Biochemist: What surface does this minibinder cover on its target, a GIY-YIG nuclease family protein from a Betaproteobacteria bacterium?

Structural biologist: Mainly two helices, one rich in arginine and alanine, the other presenting several hydrophobic side chains, plus neighbouring loops and strands. The structures are models, so every effect on binding is predicted rather than measured.

Biochemist: The target sequence is: MAHLSTRALAARARAAKRWYVYLILCRRGAIYTGIARNVAVRYAQHVAGTGARYTHANPPSCLLVKFACLNQSEASRMEAAIKRLAASDKRKLVDKTGATVRKLLFG

The starting binder, our first baseline, is: SKARKIRGALNPDANETEEDAREIAGEGPISEETRRELREIEATMLREAEDLKEFFPGDPEVQRVIDEYMARLRRFFRRLLAQ

This is the structural model for those sequences.
């Protein structure tokens, strides 16, 4: 195993049910940040109105992005850092890789 | 609608899963160990999709969206593992 691509690492993280941090666009343009092992399931809970108090009051429009993390501790650190960002800065994360986001937040 | 929102989450998820599964399989013959890994990924995805239906009792449109997603994944893995 000399080298694995970022895509292969993400696939292995999903298979291992590793933690992700994710961003949801909600009604009125708000961005909800959360963490989960299975983002599609967690997003569905938000759509059903059973995910969080905030997304119950501000229904989801779409799932914007998710970033794979090594564990829950890293996902929680990323979640907290992203929540401190202004909304415009959160939106800039959507087209970036997890490695780039990690560098922006902690580098 | 809820069905549209769920399709919006599941279609990108299927795309990502298929792309990553190809990366895991690589370019050469698929080893027995890699075949087991790919089958486990498929089984996990299908199990979680089936469980997802529990959040939308009485919504046949969402049920169909989830079934389409599961069928797509089954077809993809069948083709991948036939190589």
């Amino acid at each position: 195993m000399a080298h694995l691509s970022t895509r292969a690492l993400a696939a292995r993280a999903r298979a291992a049910k590793r933690w992700y941090v994710y961003l949801i666009l909600c009604r009125r343009g708000a961005i909800y940040t959360g963490i989960a092992r299975n983002v599609a399931v967690r997003y569905a809970q938000h759509v059903a109105g059973t995910g969080a108090r905030y997304t119950h009051a501000n229904p989801p429009s779409c799932l914007l992005v998710k970033f794979a993390c090594l564990n829950q501790s890293e996902a929680s650190r990323m979640e907290a850092a992203i929540k401190r960002l202004a909304a415009s800065d959160k939106r800039k994360l959507v087209d970036k890789t997890g490695a780039t986001v990690r560098k922006l937040l902690f580098g | 609608s809820k069905a549209r929102k769920i399709r919006g989450a599941l279609n990108p998820d299927a795309n990502e899963t298929e792309e990553d599964a190809r990366e895991i399989a690589g370019e050469g013959p698929i080893s027995e160990e890699t075949r087991r890994e790919l089958r486990e990924i498929e089984a996990t995805m299908l199990r979680e999709a089936e469980d997802l239906k529990e959040f939308f009792p009485g919504d046949p449109e969402v049920q169909r969206v989830i079934d389409e997603y599961m069928a797509r994944l089954r077809r993809f893995f069948r083709r991948l593992l036939a190589q």

All mutations are in the binder. What does D20S+E23D+I24A do?

Structural biologist: Predicted affinity decreases. In the baseline's first helix, D20 rests against target A11, E23 forms a salt bridge with target R7, and I24 touches target A11 and R12. Shortening all three plausibly weakens this patch, but the design has no reliable bound model to confirm it.

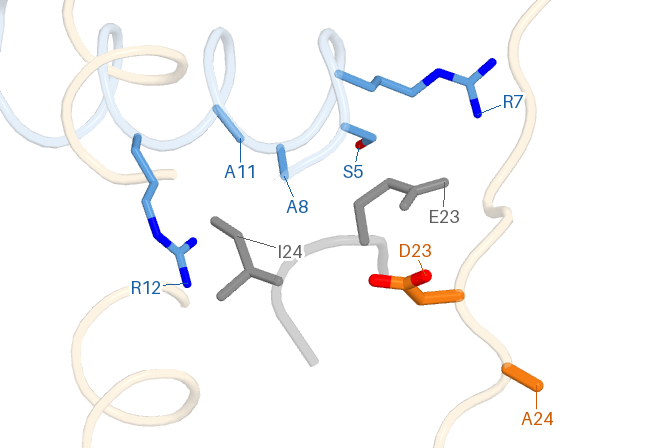
E23D and I24A overlaid on the baseline pose near target R7, A11 and R12, with old side chains gray, new ones orange and target residues blue. Each close-up shows one of several predicted models, with close polar atoms joined by dashes; the text follows the consensus of the predictions, so the two can differ.

Biochemist: How about K2I+A9I+E37K?

Structural biologist: Predicted affinity decreases sharply, and the binder cannot be placed confidently. K2 lay against target V47, and A9 against target Y43, where isoleucine might be too bulky. In the second helix, E37K swaps the acidic partner of target R12 for a potentially repelling positive charge.

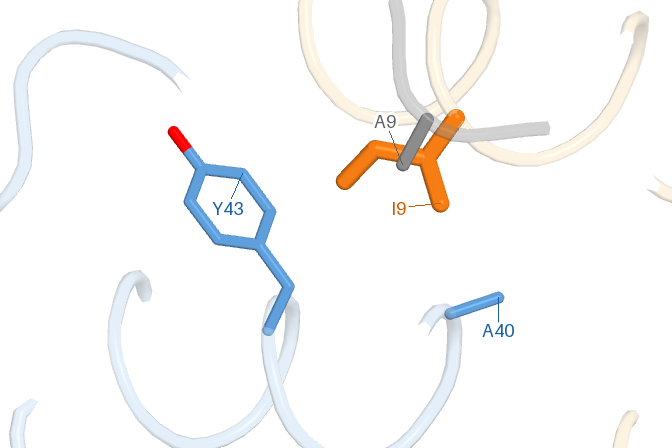
A9I beside target A40 and Y43.

Biochemist: What comes of K5Q+A49L+G58D?

Structural biologist: Predicted affinity increases, making this the baseline. K5 touched target V47 and hydrogen-bonded to the backbone of target P60; Q5 keeps V47 and bonds to target Y43 instead. Positions 49 and 58 make no lasting target contact, though they could act through the binder's fold, so the credit is unresolved.

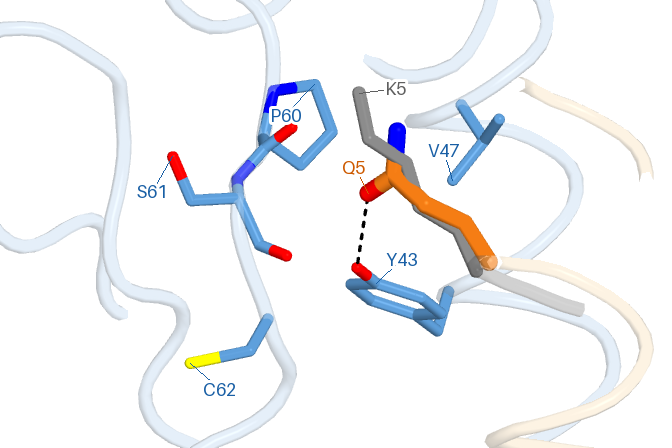
K5Q near target Y43, V47 and P60.

Biochemist: And I6L+E37A+L52Q on that baseline?

Structural biologist: There is a large decrease in predicted affinity, with no dependable pose. I6 covered target A44 and V47, and L52 met A44 from the second helix. Reshaping one and making the other polar may spoil that hydrophobic fit, while alanine cannot continue E37's salt bridge to target R12.

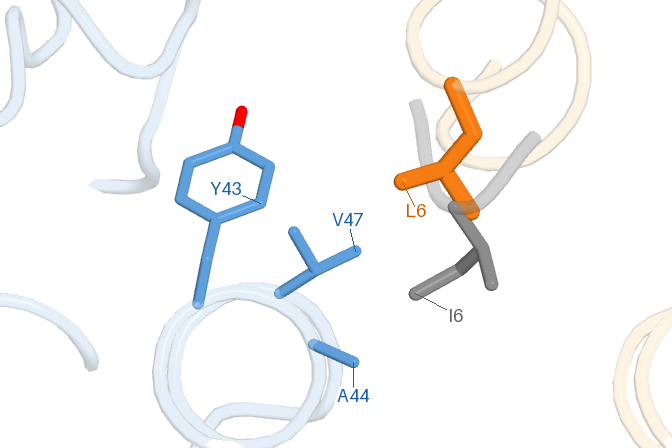
I6L superimposed on the baseline pose beside target Y43, A44 and V47.

Biochemist: What happens with I6A+I24T?

Structural biologist: Predicted affinity decreases steeply, and the binding arrangement becomes uncertain. Both isoleucines supplied nonpolar surface, I6 to target A44 and V47, I24 to target A11 and R12. Smaller replacements probably leave both patches poorly covered.

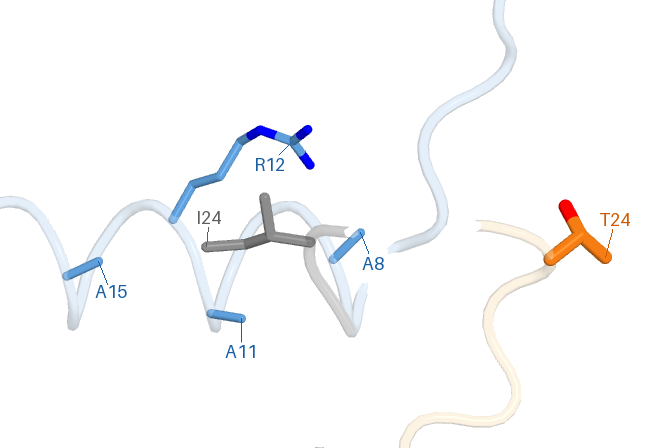
I24T overlaid on the baseline pose near target A11, R12 and A15.

Biochemist: Where does Q5L+Q63R leave us?

Structural biologist: With an increase in predicted affinity and a new baseline. L5 gives up glutamine's hydrogen bond to target Y43 but stays against target V47, a natural partner for leucine. R63, in the third helix, has no persistent target contact. Hydrophobic packing is a plausible reason, although neither mutation is isolated.

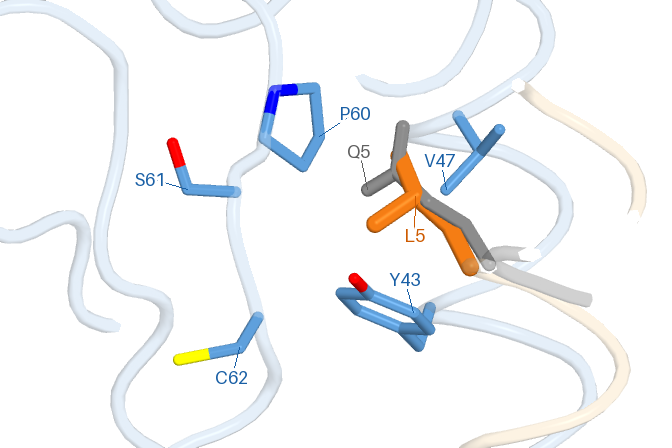
Q5L beside target Y43 and V47.

Biochemist: What about L5Q+I41R+F55H?

Structural biologist: Predicted affinity is essentially unchanged, so the baseline stays. Q5 touches target V47 and hydrogen-bonds to Y43 and the backbone of P60 and S61. In the second helix, R41 only grazes target A15, which I41 packed against. H55 keeps phenylalanine's contact with target Q45 and turns the T50 contact into a hydrogen bond. Binder E16 and D20 lose some packing, so gains and losses may cancel.

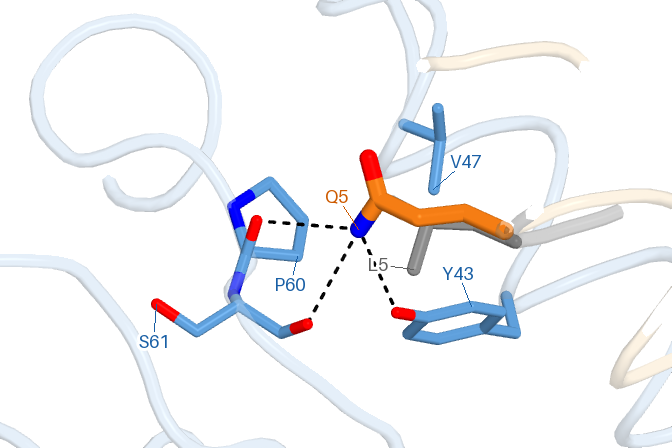
L5Q among target Y43, V47, P60 and S61.

Biochemist: How does K2L+I24Q fare?

Structural biologist: Its predicted affinity decreases greatly, and no convincing complex emerges. Leucine removes the charge from K2, beside target V47, while glutamine puts a polar amide where I24 met target A11 and R12. Either could be responsible.

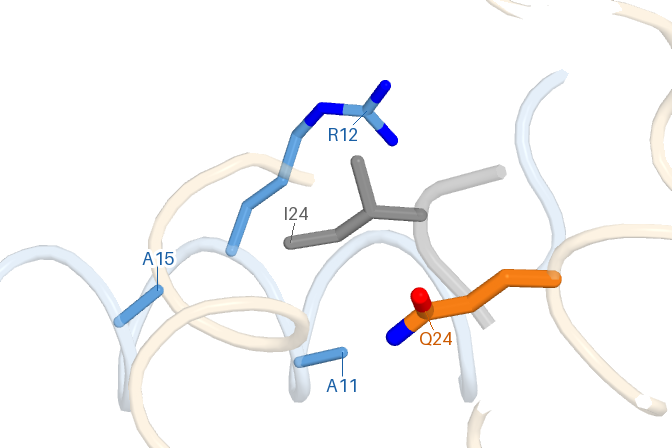
I24Q placed on the baseline pose near target A11, R12 and A15.

Biochemist: Take L5Y+E37K.

Structural biologist: The decrease in predicted affinity is large, and the pose is unresolved. Tyrosine may crowd the spot where L5 meets target V47. Lysine again replaces the acid paired with target R12, which makes that salt bridge a recurring suspect.

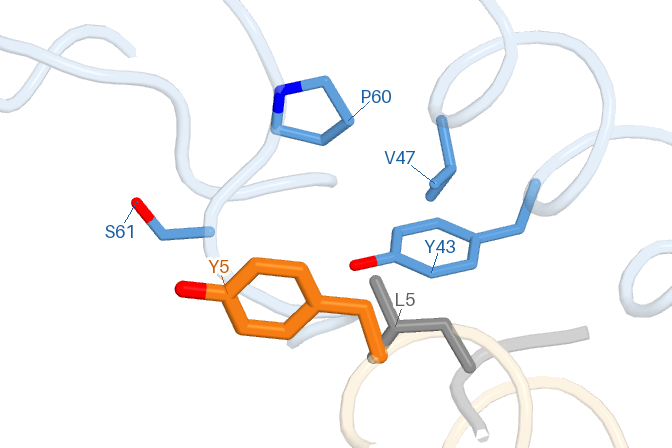
L5Y near target Y43, V47, P60 and S61.

Biochemist: What is the result of K2Y+E16Y+F55A?

Structural biologist: Predicted affinity decreases strongly, without a trustworthy bound structure. Tyrosine cannot reproduce the salt bridge from E16, in the first helix, to target K66. Alanine removes the ring lying against target Q45 and T50, and Y2 brings bulk beside target V47. Their shares cannot be separated.

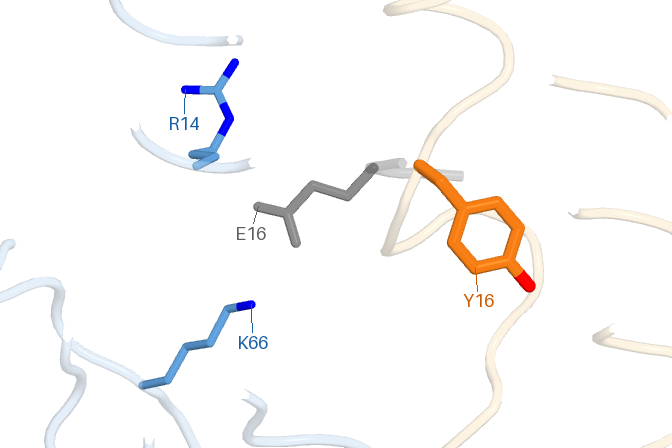
E16Y overlaid on the baseline pose beside target R14 and K66.

Biochemist: And E16R+D20E+I24M?

Structural biologist: A large decrease in predicted affinity, with the binder's placement in doubt. E16 paired with target K66 and D20 with target R14, so arginine at 16 would face a positive surface. The other mutations preserve charge or hydrophobicity, but alter the reach toward R14 and the shape against target A11 and R12.

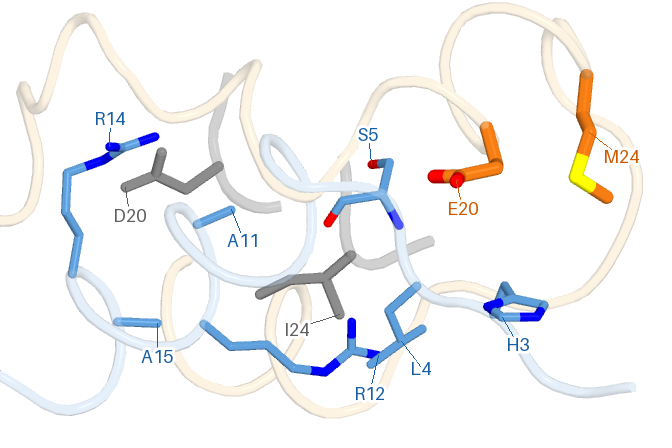
D20E and I24M superimposed on the baseline pose near target A11, R12 and R14.

Biochemist: What does I6V+D13S+E16D give?

Structural biologist: Here predicted affinity decreases. V6 keeps target A44 but loses V47, and S13 lacks aspartate's contact with target A40. D16 retains the salt bridge to target K66 and hydrogen-bonds to Y20. Despite some new polar contacts, binder D20 and I41 lose packing against the arginine-rich helix, suggesting a looser fit.

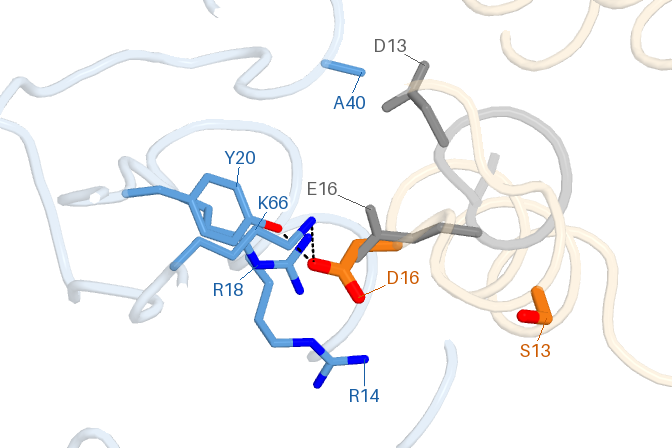
E16D and D13S near target Y20, A40 and K66.

Biochemist: How does E16D+F55E+F56Y compare?

Structural biologist: Predicted affinity decreases relative to the baseline. D16 again holds target K66, while binder D20 and I41 again lose packing. E55 hydrogen-bonds to target T50 but leaves Q45. In the following loop, Y56 keeps phenylalanine's contact with target A48 and bonds to the backbone of A44 and A48. The added hydrogen bonds apparently do not offset the lost packing.

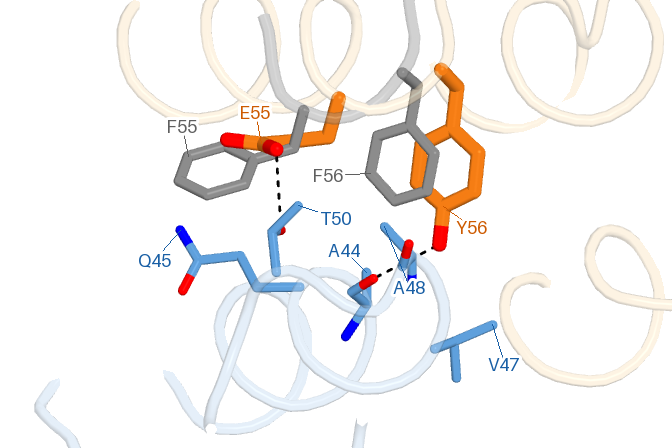
F56Y and F55E beside target A44, Q45, A48 and T50.

Biochemist: What about I6V+I41R+F55H?

Structural biologist: Predicted affinity increases, and this becomes the baseline. V6 here retains both target A44 and V47. H55 lies against target Q45 and hydrogen-bonds to T50, while R41 only brushes target A15. Binder A9, T34 and L52 gain contacts with target A40, R12 and Q45 respectively, though binder E16 and D20 lose packing. I41R+F55H made no net difference alongside L5Q, so keeping L5, adding V6 or both may matter.

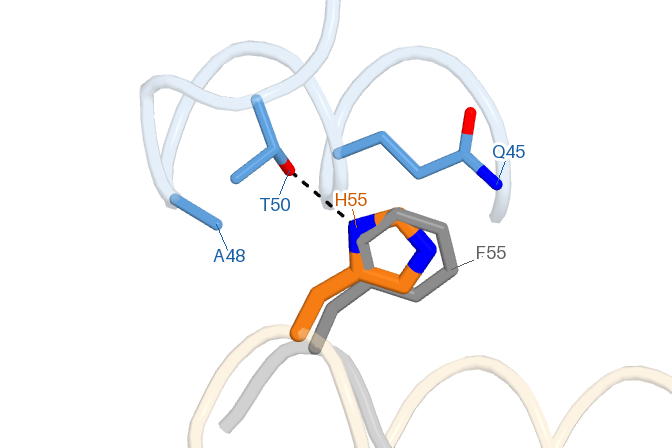
F55H near target Q45, A48 and T50.

Biochemist: From there, what does K2D+D13Q do?

Structural biologist: It decreases predicted affinity substantially. Yet D2 still touches target V47, and Q13 keeps target A40 while adding a hydrogen bond to N38. Binder L52 loses target Q45, but the contacts hardly explain so large an effect.

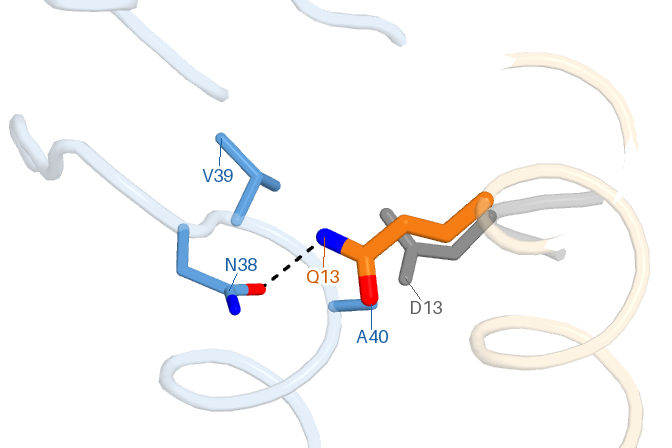
D13Q beside target N38 and A40.

Biochemist: And L5V+D20N?

Structural biologist: Predicted affinity decreases by a wide margin. V5 keeps target V47 and adds Y43, but neutral N20 trades the salt bridge to target R14 for a hydrogen bond to R18. Binder H55 loses target Q45, and binder R41 approaches the like-charged target R37. Poorer charge matching is a likely contributor.

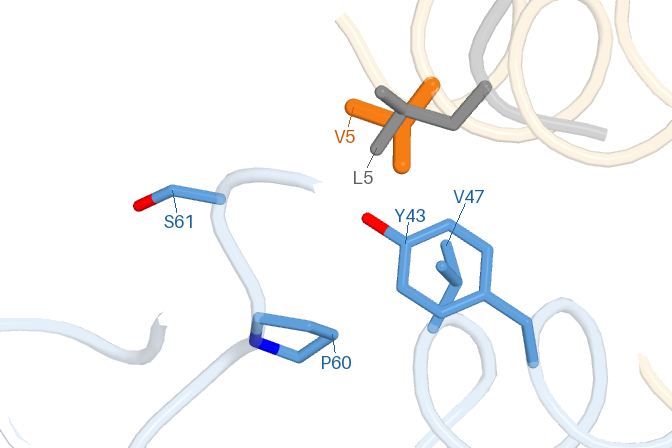
L5V near target Y43 and V47.

Biochemist: Which design is best overall?

Structural biologist: The one carrying K5L+I6V+I41R+A49L+F55H+G58D+Q63R. Its predicted affinity is far above the starting binder's, and its interface is modelled confidently.

Its sequence is: SKARLVRGALNPDANETEEDAREIAGEGPISEETRRELREREATMLRELEDLKEHFPDDPEVRRVIDEYMARLRRFFRRLLAQ

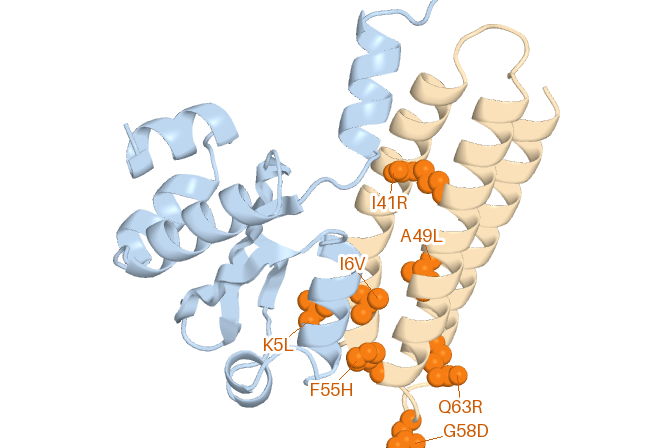
The final complex, with the target pale blue, the binder pale orange and side chains that differ from the start as orange spheres.

Biochemist: So what does this target want from a binder?

Structural biologist: The predictions favor nonpolar packing around target A40, Y43, A44, V47 and A48, supplied by binder L5, a branched valine or isoleucine at 6, a small A9, L52 and F56. At 55 they favor a ring against target Q45, with histidine also bonding to T50. Binder D13 rests on target A40, and binder E48 hydrogen-bonds to target N38.

Facing the positive surface, they favor acids: binder E16 for target K66, D20 for R14, E23 for R7 and E37 for R12, with hydrophobic binder I24 against target A11 and R12.

They argue against removing or reversing those charges, shrinking the hydrophobic side chains to alanine, or counting on extra hydrogen bonds to replace packing. Every design altering binder K2, D13 or I24 also has lower predicted affinity. Because mutations always come in groups, these preferences remain inferences about individual positions.